# Editing a minibinder against a Methanolacinia LEA-2 protein

The target is a late embryogenesis abundant protein LEA-2 subgroup domain-containing protein from Methanolacinia.

Target sequence: MQESKEPSIEIASVGIGDIGIESTTLNVTLSVHNPMPIGGTLKSVKFSVFLLKENNESFLGDGEKDNVRIEGGGVTRAEIPVKLKNAAVISAAGGLIGGDLDIVVRGTAAVDLKIAAPEIPFEKKVKINGFLKG

Starting binder: SSEESEMSEEEYLAEMLREILRRLSERQGVEYSFRMEVDEDNVTITLEASGGASSDDEAEAAFELIFAAIEFLERRAA

A model of the two together, with the target as the first chain:
Amino acid sequence: MQESKEPSIEIASVGIGDIGIESTTLNVTLSVHNPMPIGGTLKSVKFSVFLLKENNESFLGDGEKDNVRIEGGGVTRAEIPVKLKNAAVISAAGGLIGGDLDIVVRGTAAVDLKIAAPEIPFEKKVKINGFLKG
Amino acid sequence: SSEESEMSEEEYLAEMLREILRRLSERQGVEYSFRMEVDEDNVTITLEASGGASSDDEAEAAFELIFAAIEFLERRAA
Repeated sequence: MQESKEPSIEIASVGIGDIGIESTTLNVTLSVHNPMPIGGTLKSVKFSVFLLKENNESFLGDGEKDNVRIEGGGVTRAEIPVKLKNAAVISAAGGLIGGDLDIVVRGTAAVDLKIAAPEIPFEKKVKINGFLKG
Repeated sequence: SSEESEMSEEEYLAEMLREILRRLSERQGVEYSFRMEVDEDNVTITLEASGGASSDDEAEAAFELIFAAIEFLERRAA
């Protein structure tokens, strides 16, 4: 008996956007798999980006997108811009010197399937090895 | 203020990004290439990876380059 009737969400890729003096844009591509034969709508996707270092989680920025159509029985990709605050990155990273650190993308997607409107959490952790040692 | 001075700062960042990608390539088994343009207020990076790269590998590379570029802009503004 199949128990997975909800869409599943994965982060398919992370692209580099504009890197400005005060803020930087990432382009996060989500992959939404819809196991149901009928399509629906990704009403909202909201997520935050954190830096996790030595048990400290620091907020770097967030992203949001509304009203993305999702196909039935397939995979839909949605590209979502994420704005990072440069000051937060510098403060949280501590110069990327030594130790383990991770980037965590954590969020939820509100999906409208007409007969149900589930909220689906998703998370991706990316290990960073700190190549910028002084 | 000469063009050589501005290109030296840009060359410094390019060398740093190149070293980061070289180390990532050795560990990940992925070939990277990039193009970079630096102006007064922005850094533009186009990063390409070999077709076999995992999403985790590409994400790590993207974040490493972003962090380096942010630090570069911060030092430049100071």

Nothing here was measured: all structures and effects on binding are a model's predictions.

## E40N

Q: Is the binder predicted to bind worse with E40N than the starting design, our first reference?

A: No, it binds about the same. Binder E40 sits in a loop and only grazes target I21, while asparagine makes no lasting contact. The charge seems dispensable, and the reference stays.

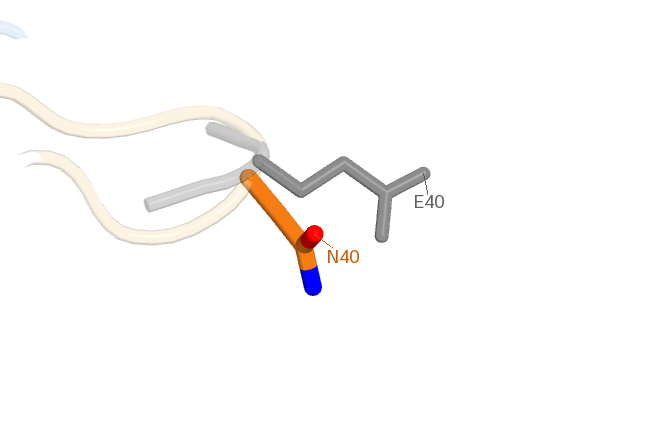
E40N, with no target residue near enough to draw; close-ups show old side chains in gray, new ones in orange and target residues in blue. Here and below, any dashes link polar atoms that lie close in one sampled model; only those that persist from model to model count as bonds in the text.

## F67V

Q: Suppose F67V is present. Does the model expect a poorer binder?

A: No, a better one, and this variant becomes the reference. On the binder's second helix, F67 lies against target V89, L96 and I103, whereas valine rests on A93 of the target's helix.

Elsewhere, binder S55 gains a hydrogen bond to the target's I11 backbone and D56 meets target V126, though binder D41 loses its backbone bond with target I21. The gain may come from how the whole helix settles.

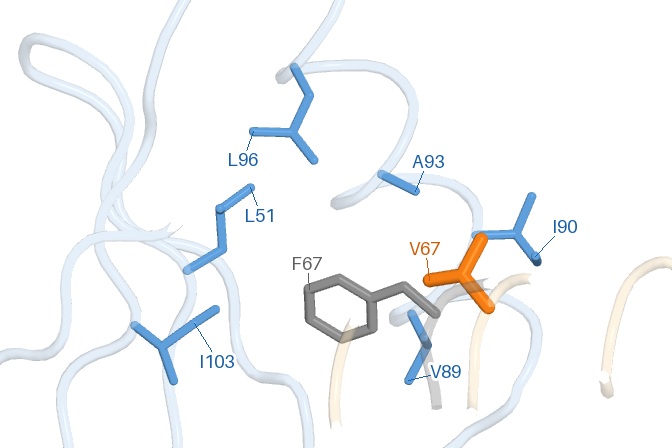
F67V with target V89, A93, L96 and I103.

## V67Y

Q: Does V67Y improve predicted binding?

A: No, it stays about the same, so valine remains. Tyrosine keeps the contact with target A93 and adds I90 and F131, while binder R23 and L24 lose their packing on F131. A large ring evidently fits, so size alone cannot explain phenylalanine's poorer showing. Both favored residues lie against A93, which may matter more.

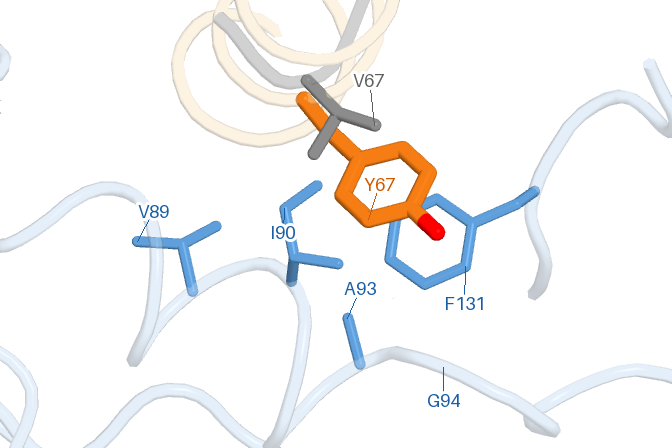
V67Y with target I90, A93 and F131.

## E64Y

Q: Does predicted binding rise after E64Y?

A: Yes, it rises, and the reference now carries F67V/E64Y. Binder E64, on the second helix, lies against F131 and L132 in a target loop, placing a charge among greasy side chains. Tyrosine keeps L132, packs against target L96 and I128, and hydrogen-bonds to the target's N129 backbone. A ring probably suits this hydrophobic patch better than a carboxylate does.

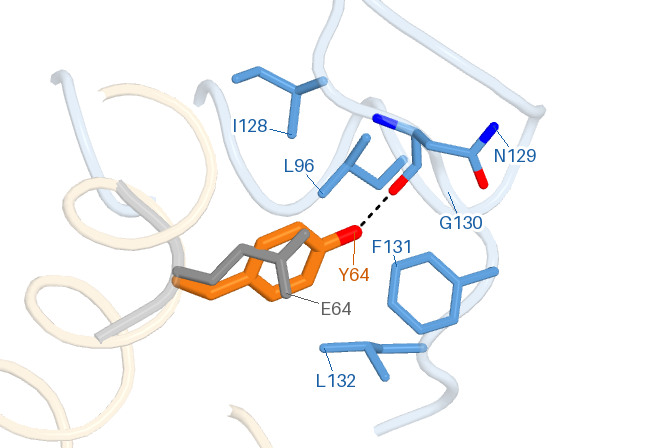
E64Y with target L96, I128, N129, F131 and L132.

## E71N

Q: Does E71N weaken or strengthen predicted binding?

A: Neither; it holds steady, and the edit is dropped. Farther along the second helix, both glutamate and asparagine merely brush target I90, so there is little to gain or lose.

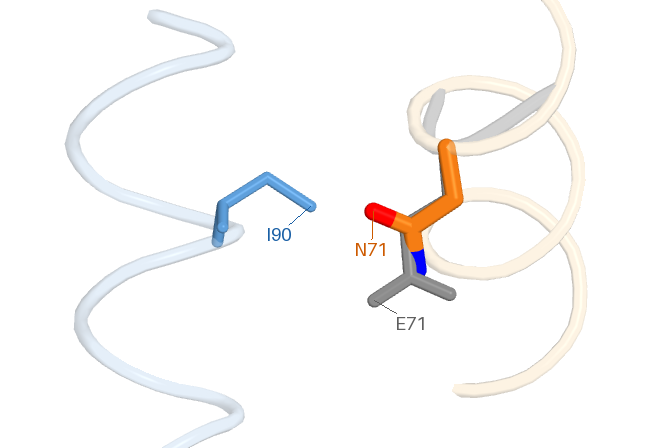
E71N beside target I90.

## M7E

Q: Is the M7E variant expected to bind worse than the reference?

A: No, about the same, so M7 stays. This loop position near the binder's N-terminus has no stable contact with the target, whether it is hydrophobic or charged.

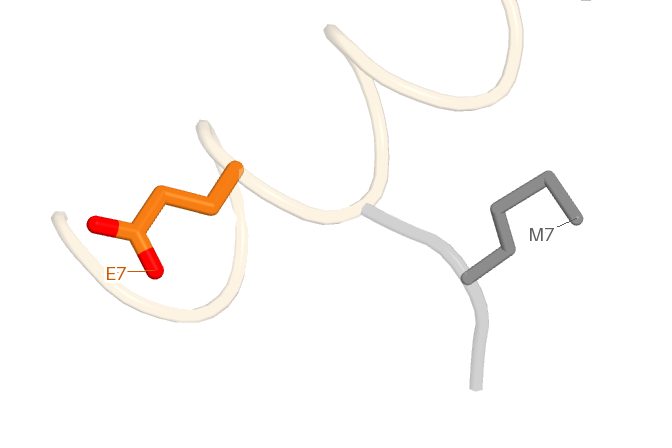
M7E, with the old binder overlaid on the new pose and no target residue near enough to draw.

## E58Q

Q: With E58Q in place, is the binder predicted to be poorer?

A: No, about as good as before, and E58 is retained. From the second helix, it packs on target strand residues S13 and V14 and hydrogen-bonds to the V14 backbone. Glutamine gives up the V14 packing but keeps the rest, suggesting that the charge is optional.

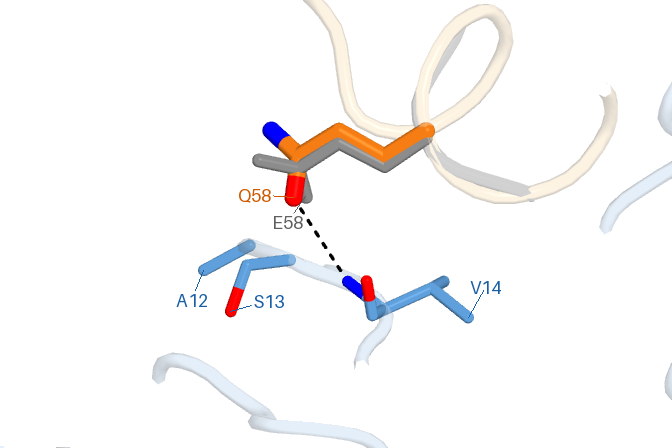
E58Q with target A12, S13 and V14.

## E71G

Q: Does E71G make for better binding in the model?

A: No, binding stays about level, and the reference stands. Removing the side chain ends a faint contact with target I90. Glycine usually destabilizes helices, but no cost shows at this peripheral spot.

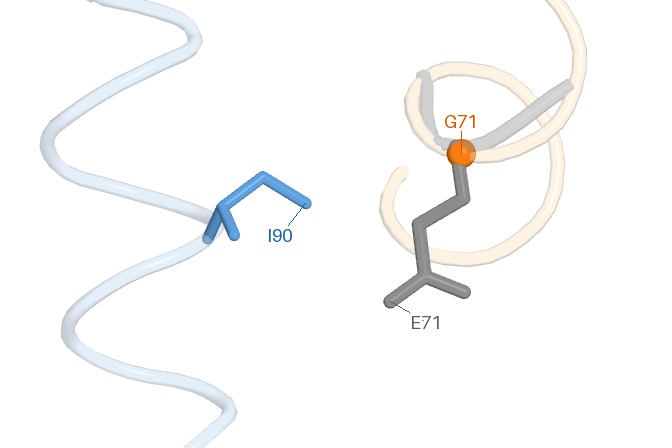
E71G beside target I90.

## E74P

Q: Does computed binding go up after E74P?

A: No, it falls sharply, and the edit is rejected. Binder E74, late in the second helix, only skims target I90, so losing that touch hardly explains the drop. Proline lacks the backbone NH that a helix needs and probably distorts this one. Distant contacts suffer too: binder R23 loses its hydrogen bond to the target's F131 backbone, and V43 its packing on target I19.

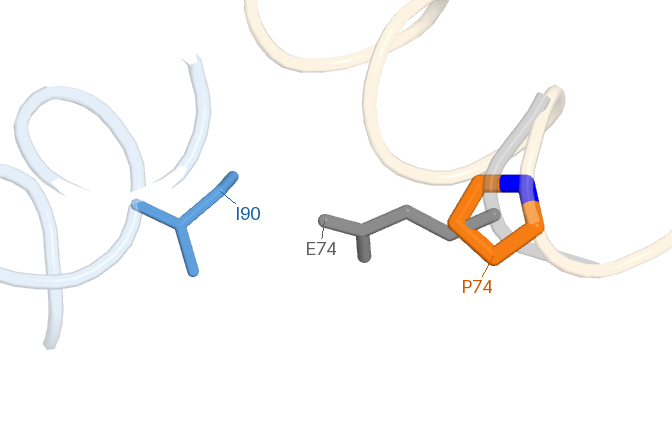
E74P beside target I90.

## Y64T

Q: Is Y64T predicted to weaken or strengthen binding?

A: It weakens binding, so tyrosine stays. Threonine only just reaches target I128, abandoning the packing on L96 and L132 and the hydrogen bond to N129. It seems too short to cover the patch.

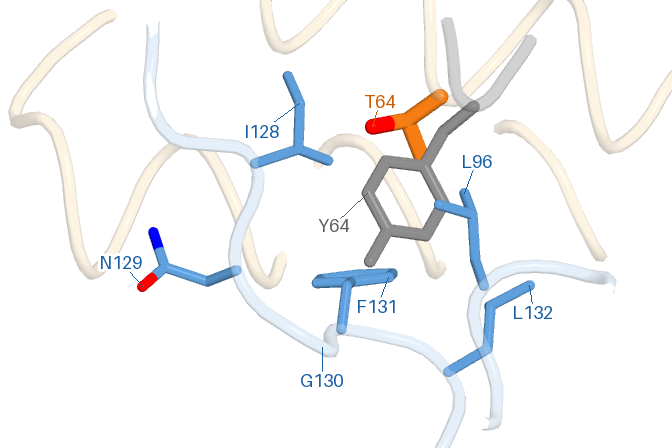
Y64T with target L96, I128, N129 and L132.

## Y64I

Q: Does the model rate Y64I a worse binder than the reference?

A: Yes, it binds worse and is set aside. Isoleucine packs on target I128 but misses L96, L132 and the N129 backbone. Being hydrophobic is apparently not enough. Like threonine, it branches close to the backbone, which is awkward in a helix, and it lacks the ring's reach.

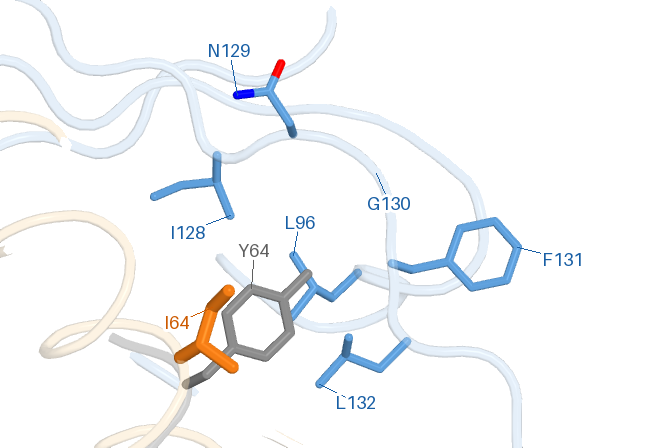
Y64I with target L96, I128, N129 and L132.

## E74H

Q: Suppose the binder carries E74H. Is it expected to bind more poorly?

A: No, about as well as before, and E74 remains. Histidine swaps the glancing contact with target I90 for a hydrogen bond to the target's I21 backbone.

The binder's R23 bond and V43 packing vanish here just as they do with proline, so those losses alone cannot explain proline's result. Backbone distortion remains the likelier cause.

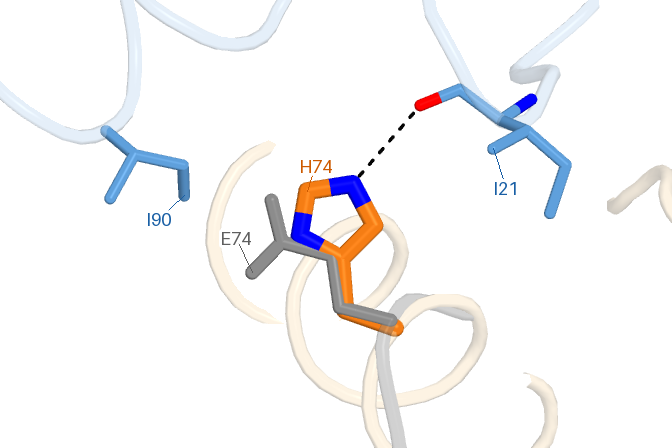
E74H with target I21 and I90.

## A62Q

Q: Does A62Q improve computed binding?

A: No, it binds worse, so alanine is kept. Binder A62, on the second helix, sits against I16 in a target strand. Glutamine retains that contact, adds target G15 and hydrogen-bonds to the V14 backbone, but binder S55 loses its hold on target I11. The longer side chain may wedge helix and strand apart, costing more than the new bond returns.

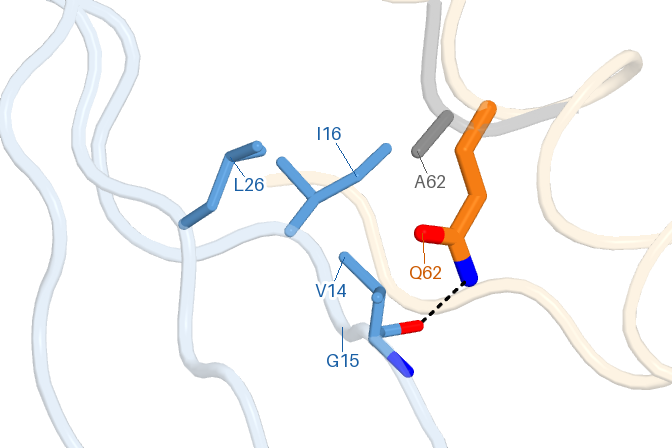
A62Q with target V14, G15 and I16.

## Y64H

Q: Does predicted binding rise with Y64H?

A: No, it stays flat, and the reference is unchanged. Histidine keeps tyrosine's contact with target I128 and its bond to the N129 backbone, while trading L96 and L132 for F131. A smaller, more polar ring appears to serve about as well.

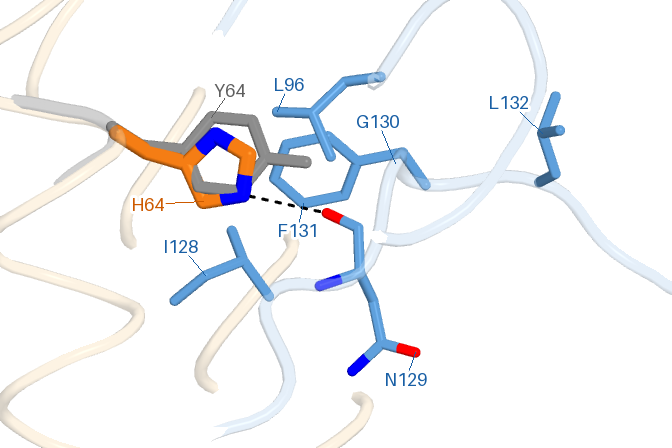
Y64H with target I128, N129 and F131.

## Y64F

Q: Does Y64F weaken or strengthen binding in the model?

A: Neither, and Y64 carries forward. Phenylalanine packs on target L96 and I128 but loses L132 and, lacking the hydroxyl, the bond to N129. That bond therefore looks optional. What tyrosine, histidine and phenylalanine share is a flat ring against target I128.

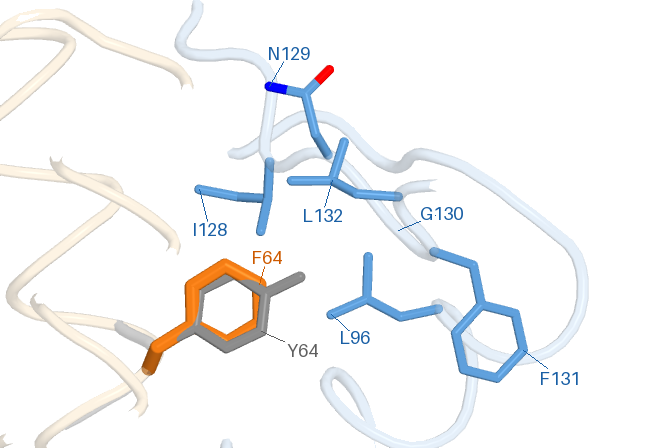
Y64F with target L96, I128 and N129.

## R23I

Q: Is predicted binding worse with R23I than in the reference?

A: No, it is about the same, and R23 stays. From the binder's first helix, arginine packs on target F131 and L132 and hydrogen-bonds to the F131 backbone. Isoleucine keeps only L132, and binder R27 lets go of target N129. These contacts seem to contribute little.

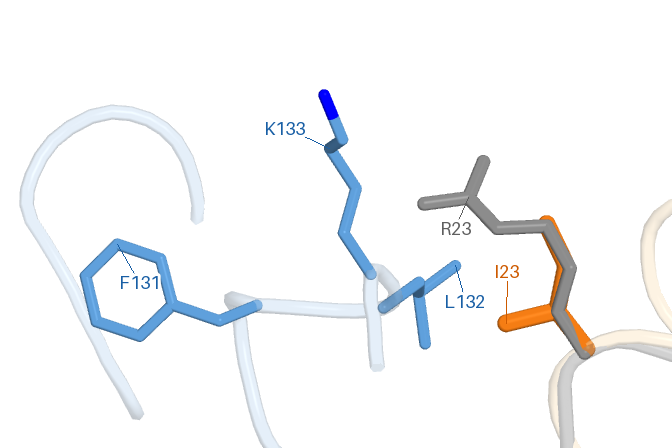
R23I with target F131, L132 and K133.

## L73I

Q: If L73I is introduced, does the model expect a poorer binder?

A: Yes, a poorer one, so leucine is retained. Binder L73, on the second helix, covers target I19 and G20. Isoleucine touches both and adds I21, yet binder I66 loses target I19 and L26, and V43 also comes off I19. Branching nearer the backbone may disturb the hydrophobic cluster around that target residue.

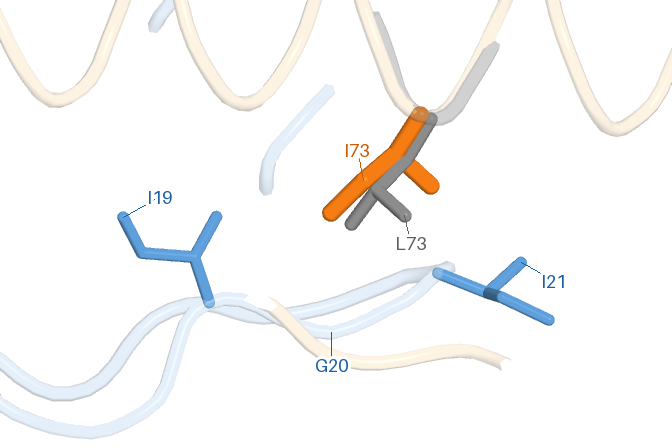
L73I with target I19, G20 and I21.

## N42R

Q: Is N42R predicted to make the binder bind better?

A: No, binding stays about the same, and the edit is not adopted. On the binder's second strand, N42 lies against target D18. Arginine keeps that contact and adds a salt bridge to it. Water may compete for these charges, leaving little net benefit.

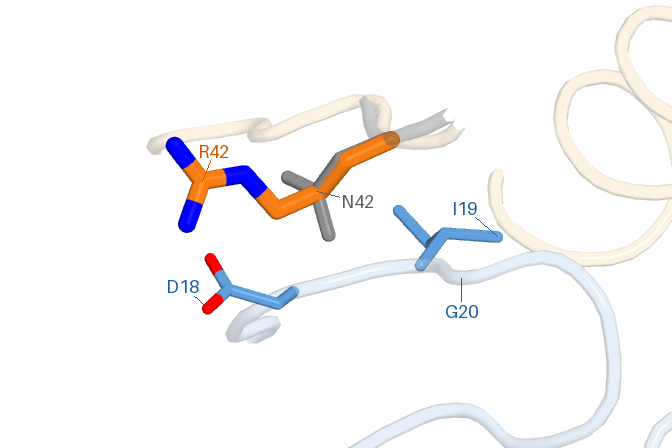
N42R with target D18, I19 and G20.

## The best design: F67V/E64Y

The overall best variant carries these two edits and is predicted to bind better than the starting design, with a confidently modelled interface.

Its sequence: SSEESEMSEEEYLAEMLREILRRLSERQGVEYSFRMEVDEDNVTITLEASGGASSDDEAEAAFYLIVAAIEFLERRAA

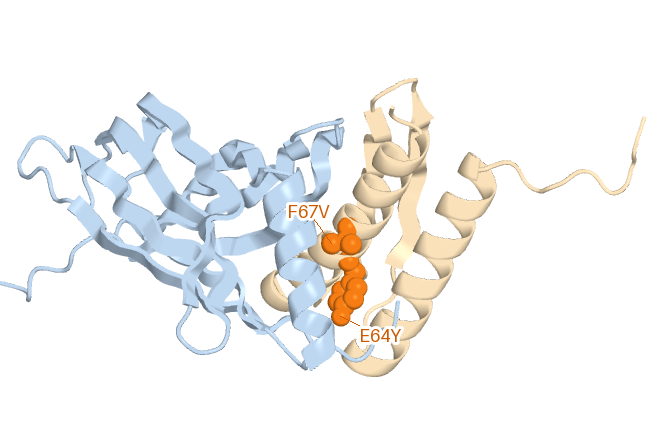
The whole complex, with the target in pale blue, the binder in pale orange and the changed side chains as orange spheres.

## What this target wants

The predictions favor a binder helix laid across the target's hydrophobic face. Binder A62, L65, I66, A69 and L73 cover target I16 and I19, while F63, V67 and I70 meet the target's helix. Alongside, binder V43 pairs with the backbone of target I19, and binder D56 forms a salt bridge with target K124. Many of these positions were never varied, so their roles are inferred from contacts.

Among the edited binder positions, the model prefers an aromatic ring at 64, and valine or tyrosine over phenylalanine at 67. It favors keeping a small alanine at 62 and leucine at 73. Positions 7, 23, 40, 42, 58 and 71 tolerate the edits tried, and an extra hydrogen bond or salt bridge does not by itself bring a predicted gain.

The predictions argue against glutamate, threonine or isoleucine at binder position 64, glutamine at 62, isoleucine at 73 and, most strongly, proline in the helix at 74.